Biochemist: The target is cytochrome b-c1 complex subunit 6 from an arthropod, with this sequence: MSESNNVVAENEEPQQEEEEQELVDPLESLKENCGNSKECIEYKERLAQCNDRVNSRSKTTETCQEELSDYLHCIDHCVAPKILKYLK

The starting design is a 94-residue minibinder: SEERLKALREIKVLVEEFSKIADKIAEGDKEALEKGKNIVKKIAKLGPNGLLLRIMALAMEVAFRLLKNGDEEEDKEEANEIIEEVLEEIEENQ

Co-folded model of the target and the binder:
């Protein structure tokens, strides 16, 4: 009896605990929101343009590493103060 | 939970170690960079023990990257503030 309830409850508890739409990892949501922020959107667009250019060519030595690095650095600067609010 | 408290005690030791080498990480000291990278990895392994621990792990990853890649004093100040706030949060949850 209680053994059956434990199994059923375990299967339901993870799902019920997250019924409030928080099936998404909130930290991944934070990173995504920063990536689409006013501060970082221009870097995202530069990276996307680079990817389109590189992917449209059959042979190139060009990579988008610099554009990617700039975008990720911008995200870190956006994330840092928001993480501090989680900790305060 | 007992598992969560054990993880908090482990993270406290790791963050304190990280704090002692933060200046050397910012200076580009290769030994400090490797040690800091290993500390952040250890903290990340404790993240599955709860959301708060995952937040602390991400915070320490960001702090490490700000110290390693930052060229400005503001980056270093932000990283040190993150470290201090993580330690303070650990204390509040023990």
């Amino acid at each position: 009896m209680s053994e059956s309830n434990n199994v059923v409850a375990e299967n339901e508890e993870p799902q019920q605990e997250e019924e409030e739409q928080e099936l998404v990892d909130p930290l991944e949501s934070l990173k995504e929101n920063c990536g689409n922020s006013k501060e970082c959107i221009e870097y995202k667009e530069r990276l996307a343009q680079c990817n389109d250019r590189v992917n449209s060519r059959s042979k190139t030595t060009e990579t988008c590493q610099e554009e990617l690095s700039d975008y990720l650095h911008c995200i870190d600067h956006c994330v840092a103060p928001k993480i501090l609010k989680y900790l305060k | 939970s007992e598992e969560r408290l054990k993880a908090l005690r482990e993270i406290k030791v790791l963050v304190e170690e990280f704090s002692k080498i933060a200046d050397k990480i910012a200076e580009g000291d290769k030994e400090a960079l490797e040690k800091g990278k290993n500390i952040v990895k250890k903290i990340a392994k404790l993240g599955p023990n709860g959301l708060l621990l995952r937040i602390m792990a991400l915070a320490m990853e960001v702090a490490f990257r700000l110290l390693k890649n930052g060229d400005e004093e503001e980056d270093k100040e932000e990283a040190n503030e993150i470290i201090e706030e993580v330690l303070e949060e650990i204390e509040e949850n023990q």

Structural biologist: All structures and changes in binding here are computed predictions, unconfirmed by measurement.

Biochemist: What does A59M/E85A do to the binder?

Structural biologist: It brings a large predicted loss. Binder A59, on helix 3, grazes target I83 and L87, while E85, on helix 4, lies against target L84, L87 and K88. The variant cannot be placed reliably on the target. Methionine may crowd a tight space, but the two effects are not separable. The starting design remains the incumbent.

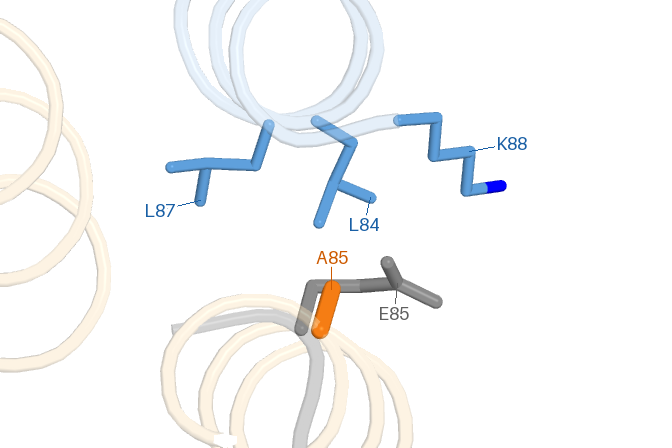
E85A overlaid on the earlier design's pose, with the old side chain gray, the new one orange, and target L84, L87 and K88 blue. Dashes in these pictures mark polar contacts in a single prediction; only those that persist from model to model count as bonds in the text.

Biochemist: What about two aromatics on helix 4, E81F/E85Y?

Structural biologist: That comes out behind in the prediction. Both glutamates touch target L84, and binder E81 forms a salt bridge with target K88. Giving up negative charge beside that lysine, or adding bulky rings, could cost something, though there is no dependable pose to check.

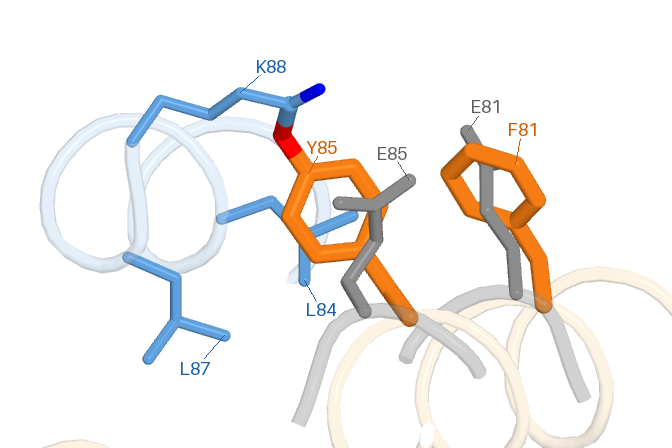
E81F/E85Y with target L84, L87 and K88.

Biochemist: And L58Y alone?

Structural biologist: A predicted gain, making it the incumbent. On helix 3, the leucine contacts target L27, K31 and I83. Tyrosine keeps those partners and reaches V79 too, while binder A59 settles against target I83. The longer aromatic side chain probably covers this mostly hydrophobic patch more fully.

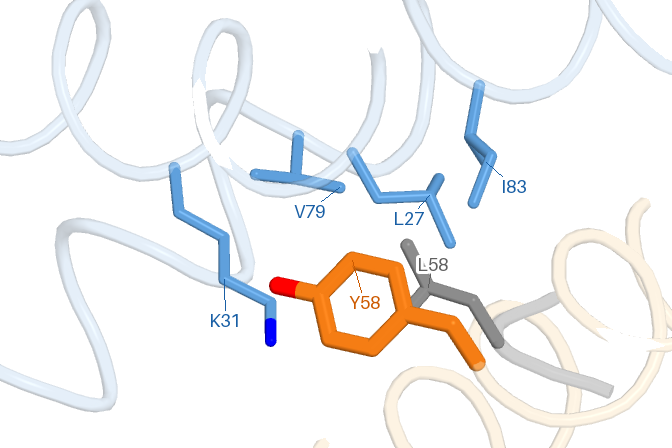
L58Y with target L27, K31, V79 and I83.

Biochemist: With Y58 in place, how does D75G/I82P/E89R fare?

Structural biologist: It falls far behind in the prediction, with no trustworthy bound arrangement. In the incumbent, D75 hydrogen-bonds to target H77, I82 rests on target A80 and L84, and E89 skims target L87 and K88. Glycine and proline could destabilize helix 4, and arginine might repel the lysine, but no single mutation can be blamed.

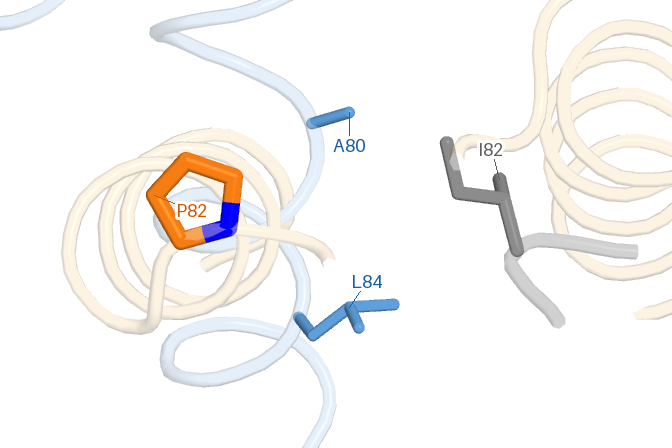
I82P overlaid on the earlier design's pose, with target A80 and L84.

Biochemist: What happens with R54N/I82W?

Structural biologist: The predicted loss is large. Binder R54, on helix 3, pairs with target D25 and touches L27, and neutral asparagine cannot keep that salt bridge. Tryptophan may also be too big where I82 meets target A80 and L84. Both explanations are inferences, since the variant's placement is uncertain.

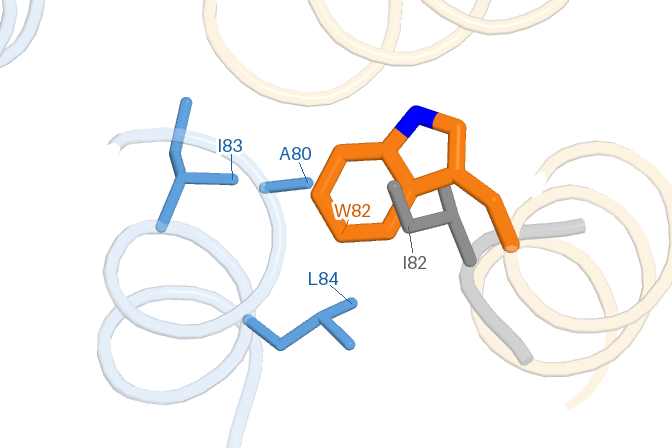
I82W with target A80, I83 and L84.

Biochemist: How about I55V/L66A/E88Q?

Structural biologist: It trails the incumbent in the prediction. On helix 3, I55 touches target L27, I83, Y86 and L87, and the shorter valine loses L27. L66A gives up contact with target D76, while position 88 has no lasting partner either way. Binder V62 and R65 also lose packing against target A80 and D76, respectively. Thinner packing along the helix is a plausible cause.

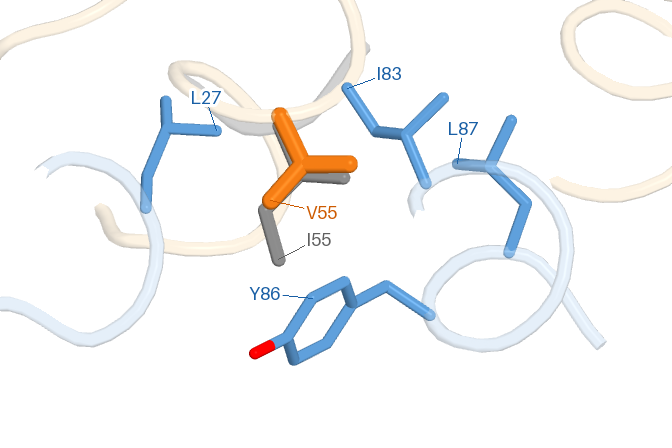
I55V with target L27, I83, Y86 and L87.

Biochemist: And I55Y/E89M?

Structural biologist: That gives a predicted loss. Tyrosine retains target L27 and Y86 but loses I83 and L87, although methionine sits closer against L87 than the glutamate does. Position 55 may suit an aliphatic shape better than a ring, but this pair does not isolate it.

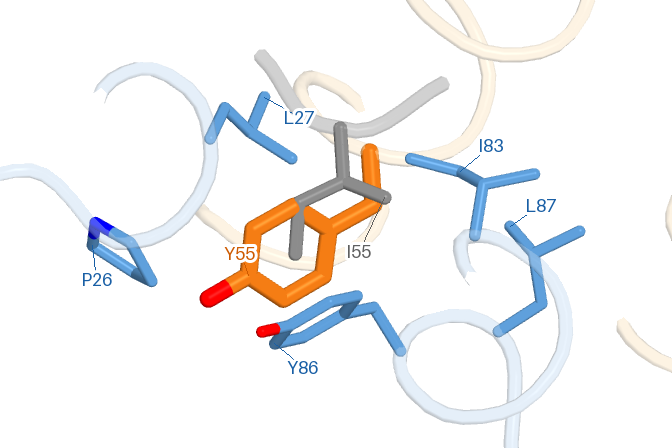
I55Y with target P26, L27, I83, Y86 and L87.

Biochemist: What does L66Y do?

Structural biologist: It comes out behind in the prediction. Tyrosine keeps leucine's contact with target D76 and adds H73. Elsewhere, however, binder I55, A59 and V62 lose their packing with target L27, I83 and A80, respectively. Accommodating the ring may shift helix 3 away from the hydrophobic patch.

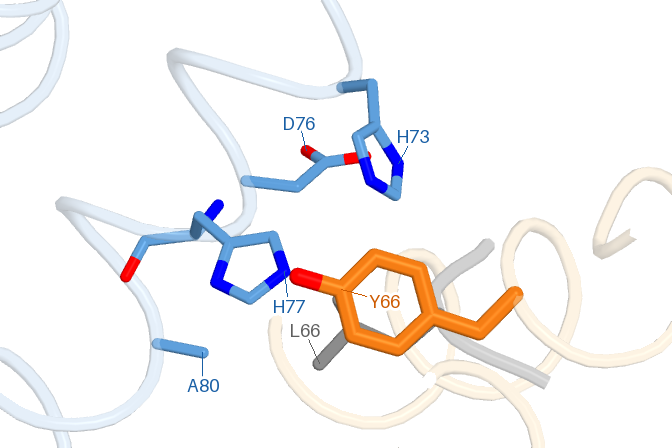
L66Y with target H73, D76, H77 and A80.

Biochemist: Where does E81P/E85A land?

Structural biologist: Ahead in the prediction, so both mutations join Y58 in the incumbent. The two glutamates lie against target L84; afterward, proline only brushes it and alanine meets target L87. Binder I55 loses target L27, and binder V62 and E78 lose A80, so the contacts do not readily explain the gain. Alanine's acceptance here hints that methionine is the trouble in A59M/E85A, though the backgrounds differ.

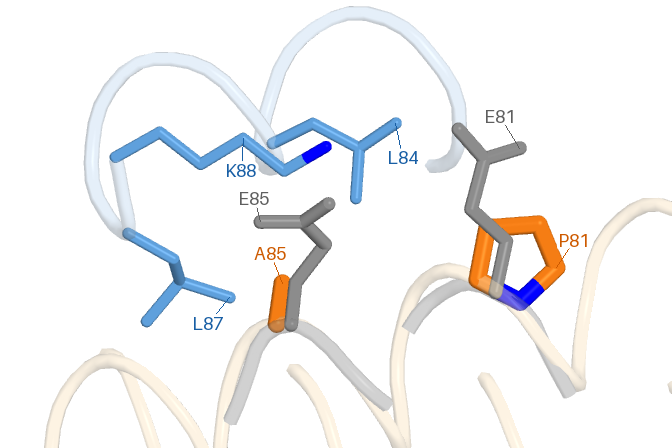
E81P/E85A with target L84, L87 and K88.

Biochemist: What about N69A/E78L/E89A on that background?

Structural biologist: A predicted gain, and all three carry forward. On helix 4, leucine gives up E78's hydrogen bond to target H77 but still rests against that residue and adds A80. Position 69 only grazes target H73 either way, and position 89 keeps target L87. Nonpolar side chains may suit these surfaces better, and removing glutamates could ease repulsion from an acidic target. The credit belongs to the set.

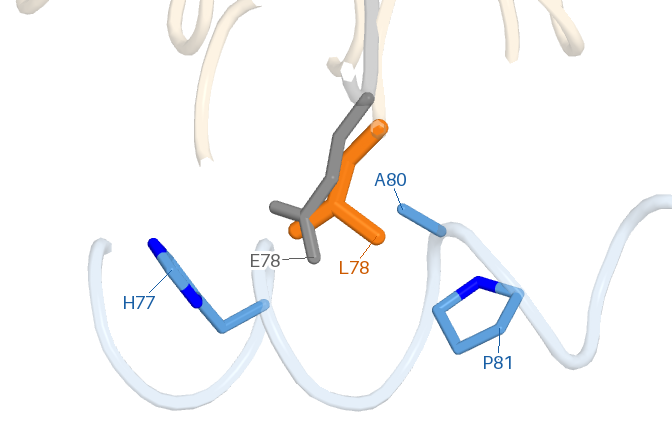
E78L with target H77, A80 and P81.

Biochemist: How does L51F compare?

Structural biologist: It is about level in the prediction, so the incumbent stays. Leucine and phenylalanine both contact target P26 from the start of helix 3, and the ring finds no additional partner.

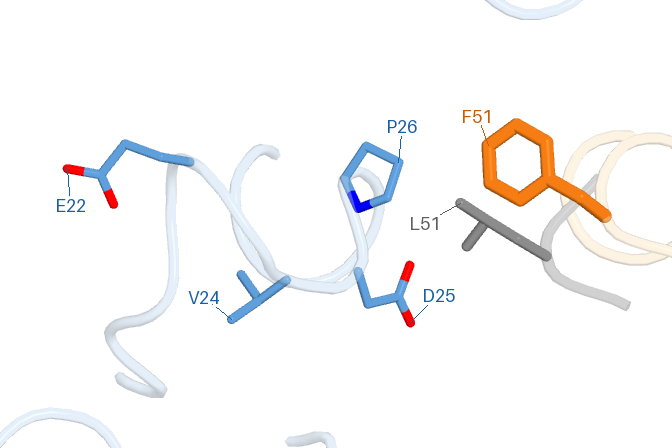
L51F with target E22, V24, D25 and P26.

Biochemist: And L51I/I55L/A59G?

Structural biologist: Predicted binding hardly changes, and the set is not kept. Isoleucine preserves the contact with target P26, leucine keeps target L27, I83 and Y86 but drops L87, and glycine just skims I83. Binder P81 gains packing with target L84, while binder Y58 and A89 lose I83 and L87, respectively. These shifts may be minor or may offset one another.

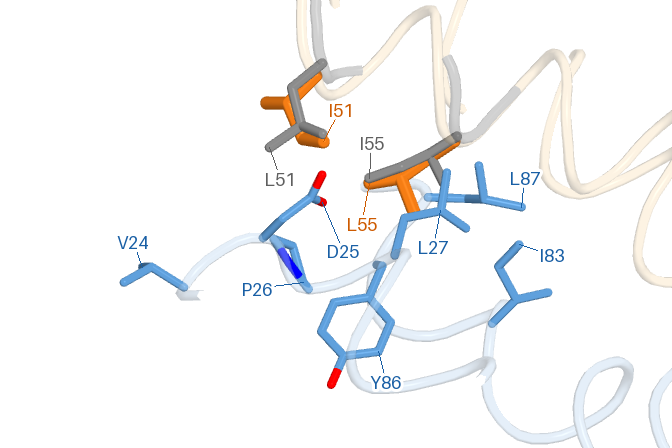
L51I/I55L with target P26, L27, I83, Y86 and L87 among the residues shown.

Biochemist: What does removing the charge with D75N do?

Structural biologist: The prediction is essentially a tie, and D75 stays. Asparagine hydrogen-bonds to target H77 as aspartate does, and binder L66 picks up contact with that histidine. The charge itself seems dispensable here.

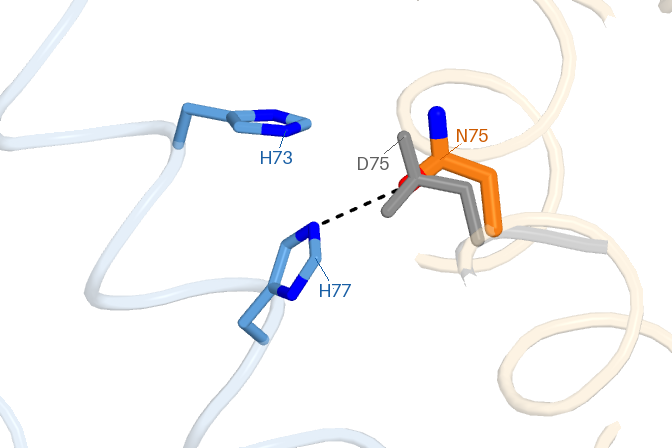
D75N with target H73 and H77.

Biochemist: How about L66A/A69I/D75T?

Structural biologist: That is a predicted loss. Alanine loses leucine's contact with target D76, and threonine loses the hydrogen bond to target H77. Binder I69 and E74 now engage target H73, E74 with a hydrogen bond, but apparently this does not compensate. Both variants containing L66A fall behind, which suggests the leucine matters without proving it.

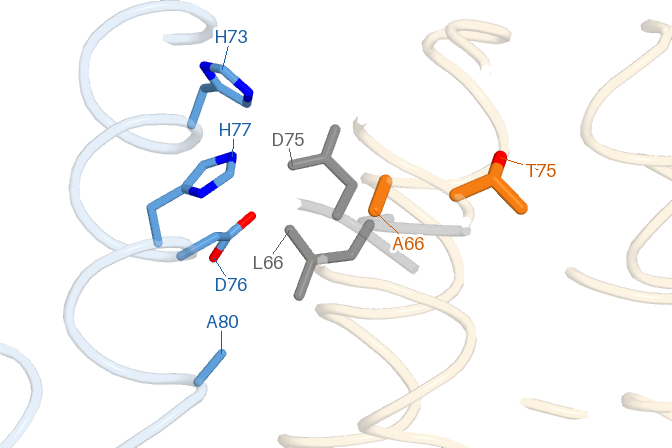
L66A/D75T with target H73, D76, H77 and A80.

Biochemist: And E72F, in the binder's loop?

Structural biologist: No appreciable predicted change, so it is left out. The glutamate only brushes target H77, and phenylalanine makes no persistent contact, as fits a position at the rim of the interface.

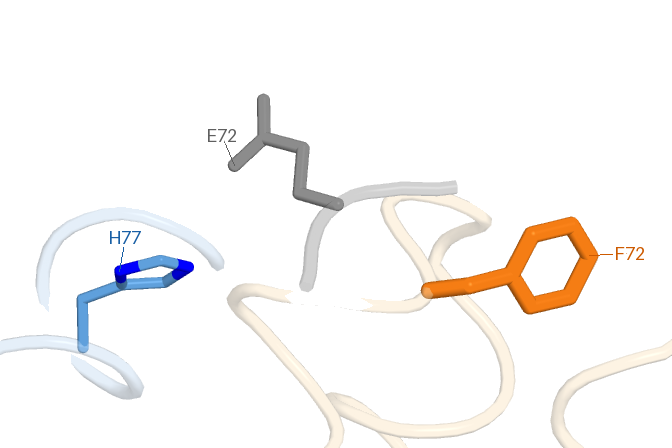
E72F with target H77.

Biochemist: What comes of N49L/L51M/I82L?

Structural biologist: It roughly matches the incumbent in the prediction and does not replace it. Position 49, on helix 2, has no stable target contact before or after. Methionine keeps target P26, and leucine at 82 keeps target A80 and I83. Similar hydrophobic side chains seem to do the same jobs.

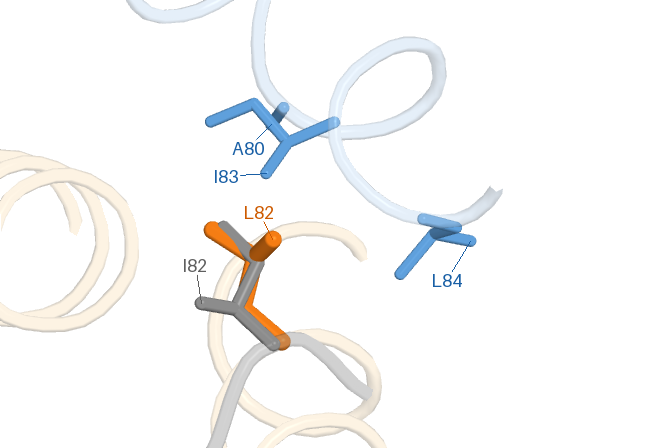
I82L with target A80, I83 and L84.

Biochemist: What about V62Q?

Structural biologist: It comes out behind in the prediction. Valine, on helix 3, lies against target D76 and A80. Glutamine keeps both, adds V79 and hydrogen-bonds to the side chain and backbone of D76, yet binder I82 loses target I83. The longer side chain may wedge the surfaces apart, or burying its amide may cost more than the bonds return.

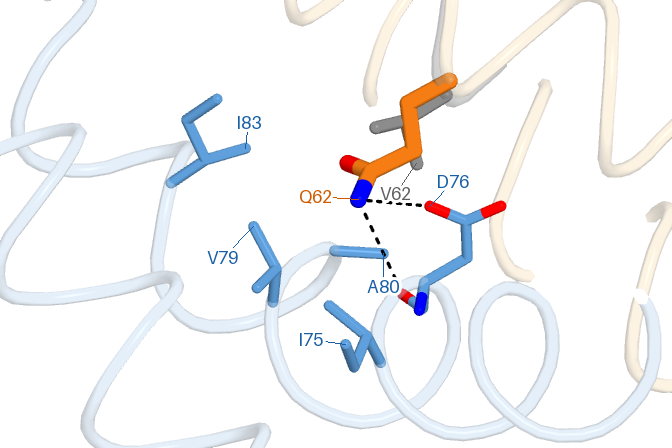
V62Q with target I75, D76, V79, A80 and I83.

Biochemist: And V62S?

Structural biologist: About even in the prediction, so valine stays. Serine trades valine's packing for a hydrogen bond to target D76. Binder R65 gains packing there too, while binder Y58 and I82 lose target I83. Since serine also loses that I82 contact, glutamine's penalty more likely reflects its size than that loss or polarity alone.

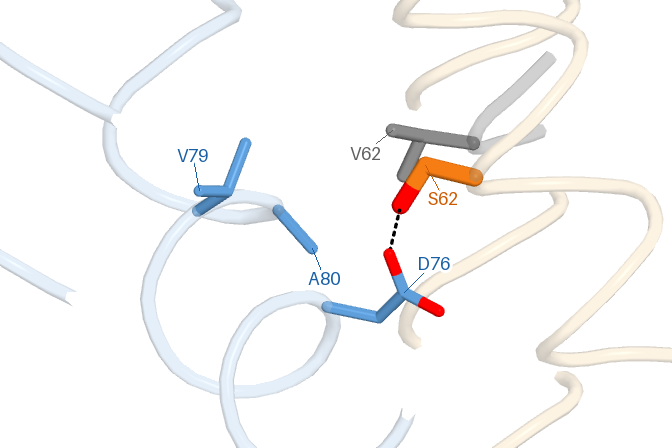
V62S with target D76, V79 and A80.

Biochemist: Which design ranks highest overall?

Structural biologist: The one carrying L58Y/N69A/E78L/E81P/E85A/E89A, with a large predicted gain over the start and a confidently modelled interface. Its sequence is: SEERLKALREIKVLVEEFSKIADKIAEGDKEALEKGKNIVKKIAKLGPNGLLLRIMAYAMEVAFRLLKAGDEEEDKELANPIIEAVLEAIEENQ

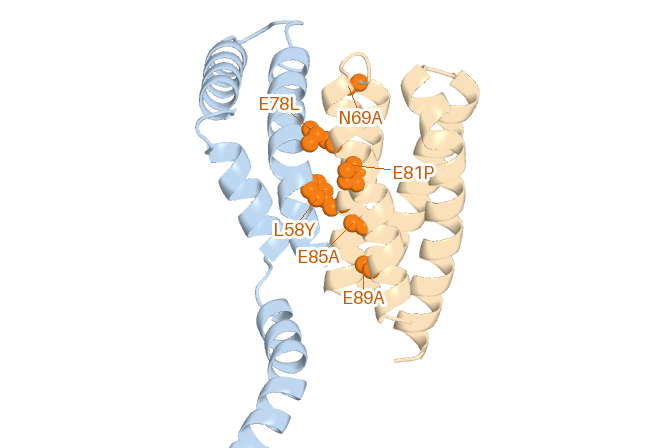
The whole final complex, with the target pale blue, the binder pale orange and side chains that differ from the start as orange spheres.

Biochemist: So what does this target want from a binder?

Structural biologist: The predictions favor a hydrophobic face on helices 3 and 4. At its center, tyrosine at 58 spans target L27, K31, V79 and I83, and an aliphatic residue of isoleucine's size at 55 covers target L27, I83, Y86 and L87. Leucine at 78 and isoleucine or leucine at 82 meet target A80, while binder A85, V86 and A89 gather around target L87. Position 51 accepts several hydrophobic side chains against target P26.

Around that face, the favored design has salt bridges from R54 to target D25 and from R65 to target D76, with leucine at 66 alongside. Aspartate or asparagine at 75 supplies a hydrogen bond to target H77, and small residues suit binder positions 59 and 62.

The predictions argue directly against tyrosine at 66 and glutamine at 62, even though both add local contacts. From combined mutations, and so less firmly, they disfavor methionine at 59, valine or tyrosine at 55, proline or tryptophan at 82, aromatics at 81 and 85, and giving up the contacts made by binder R54, L66 and D75.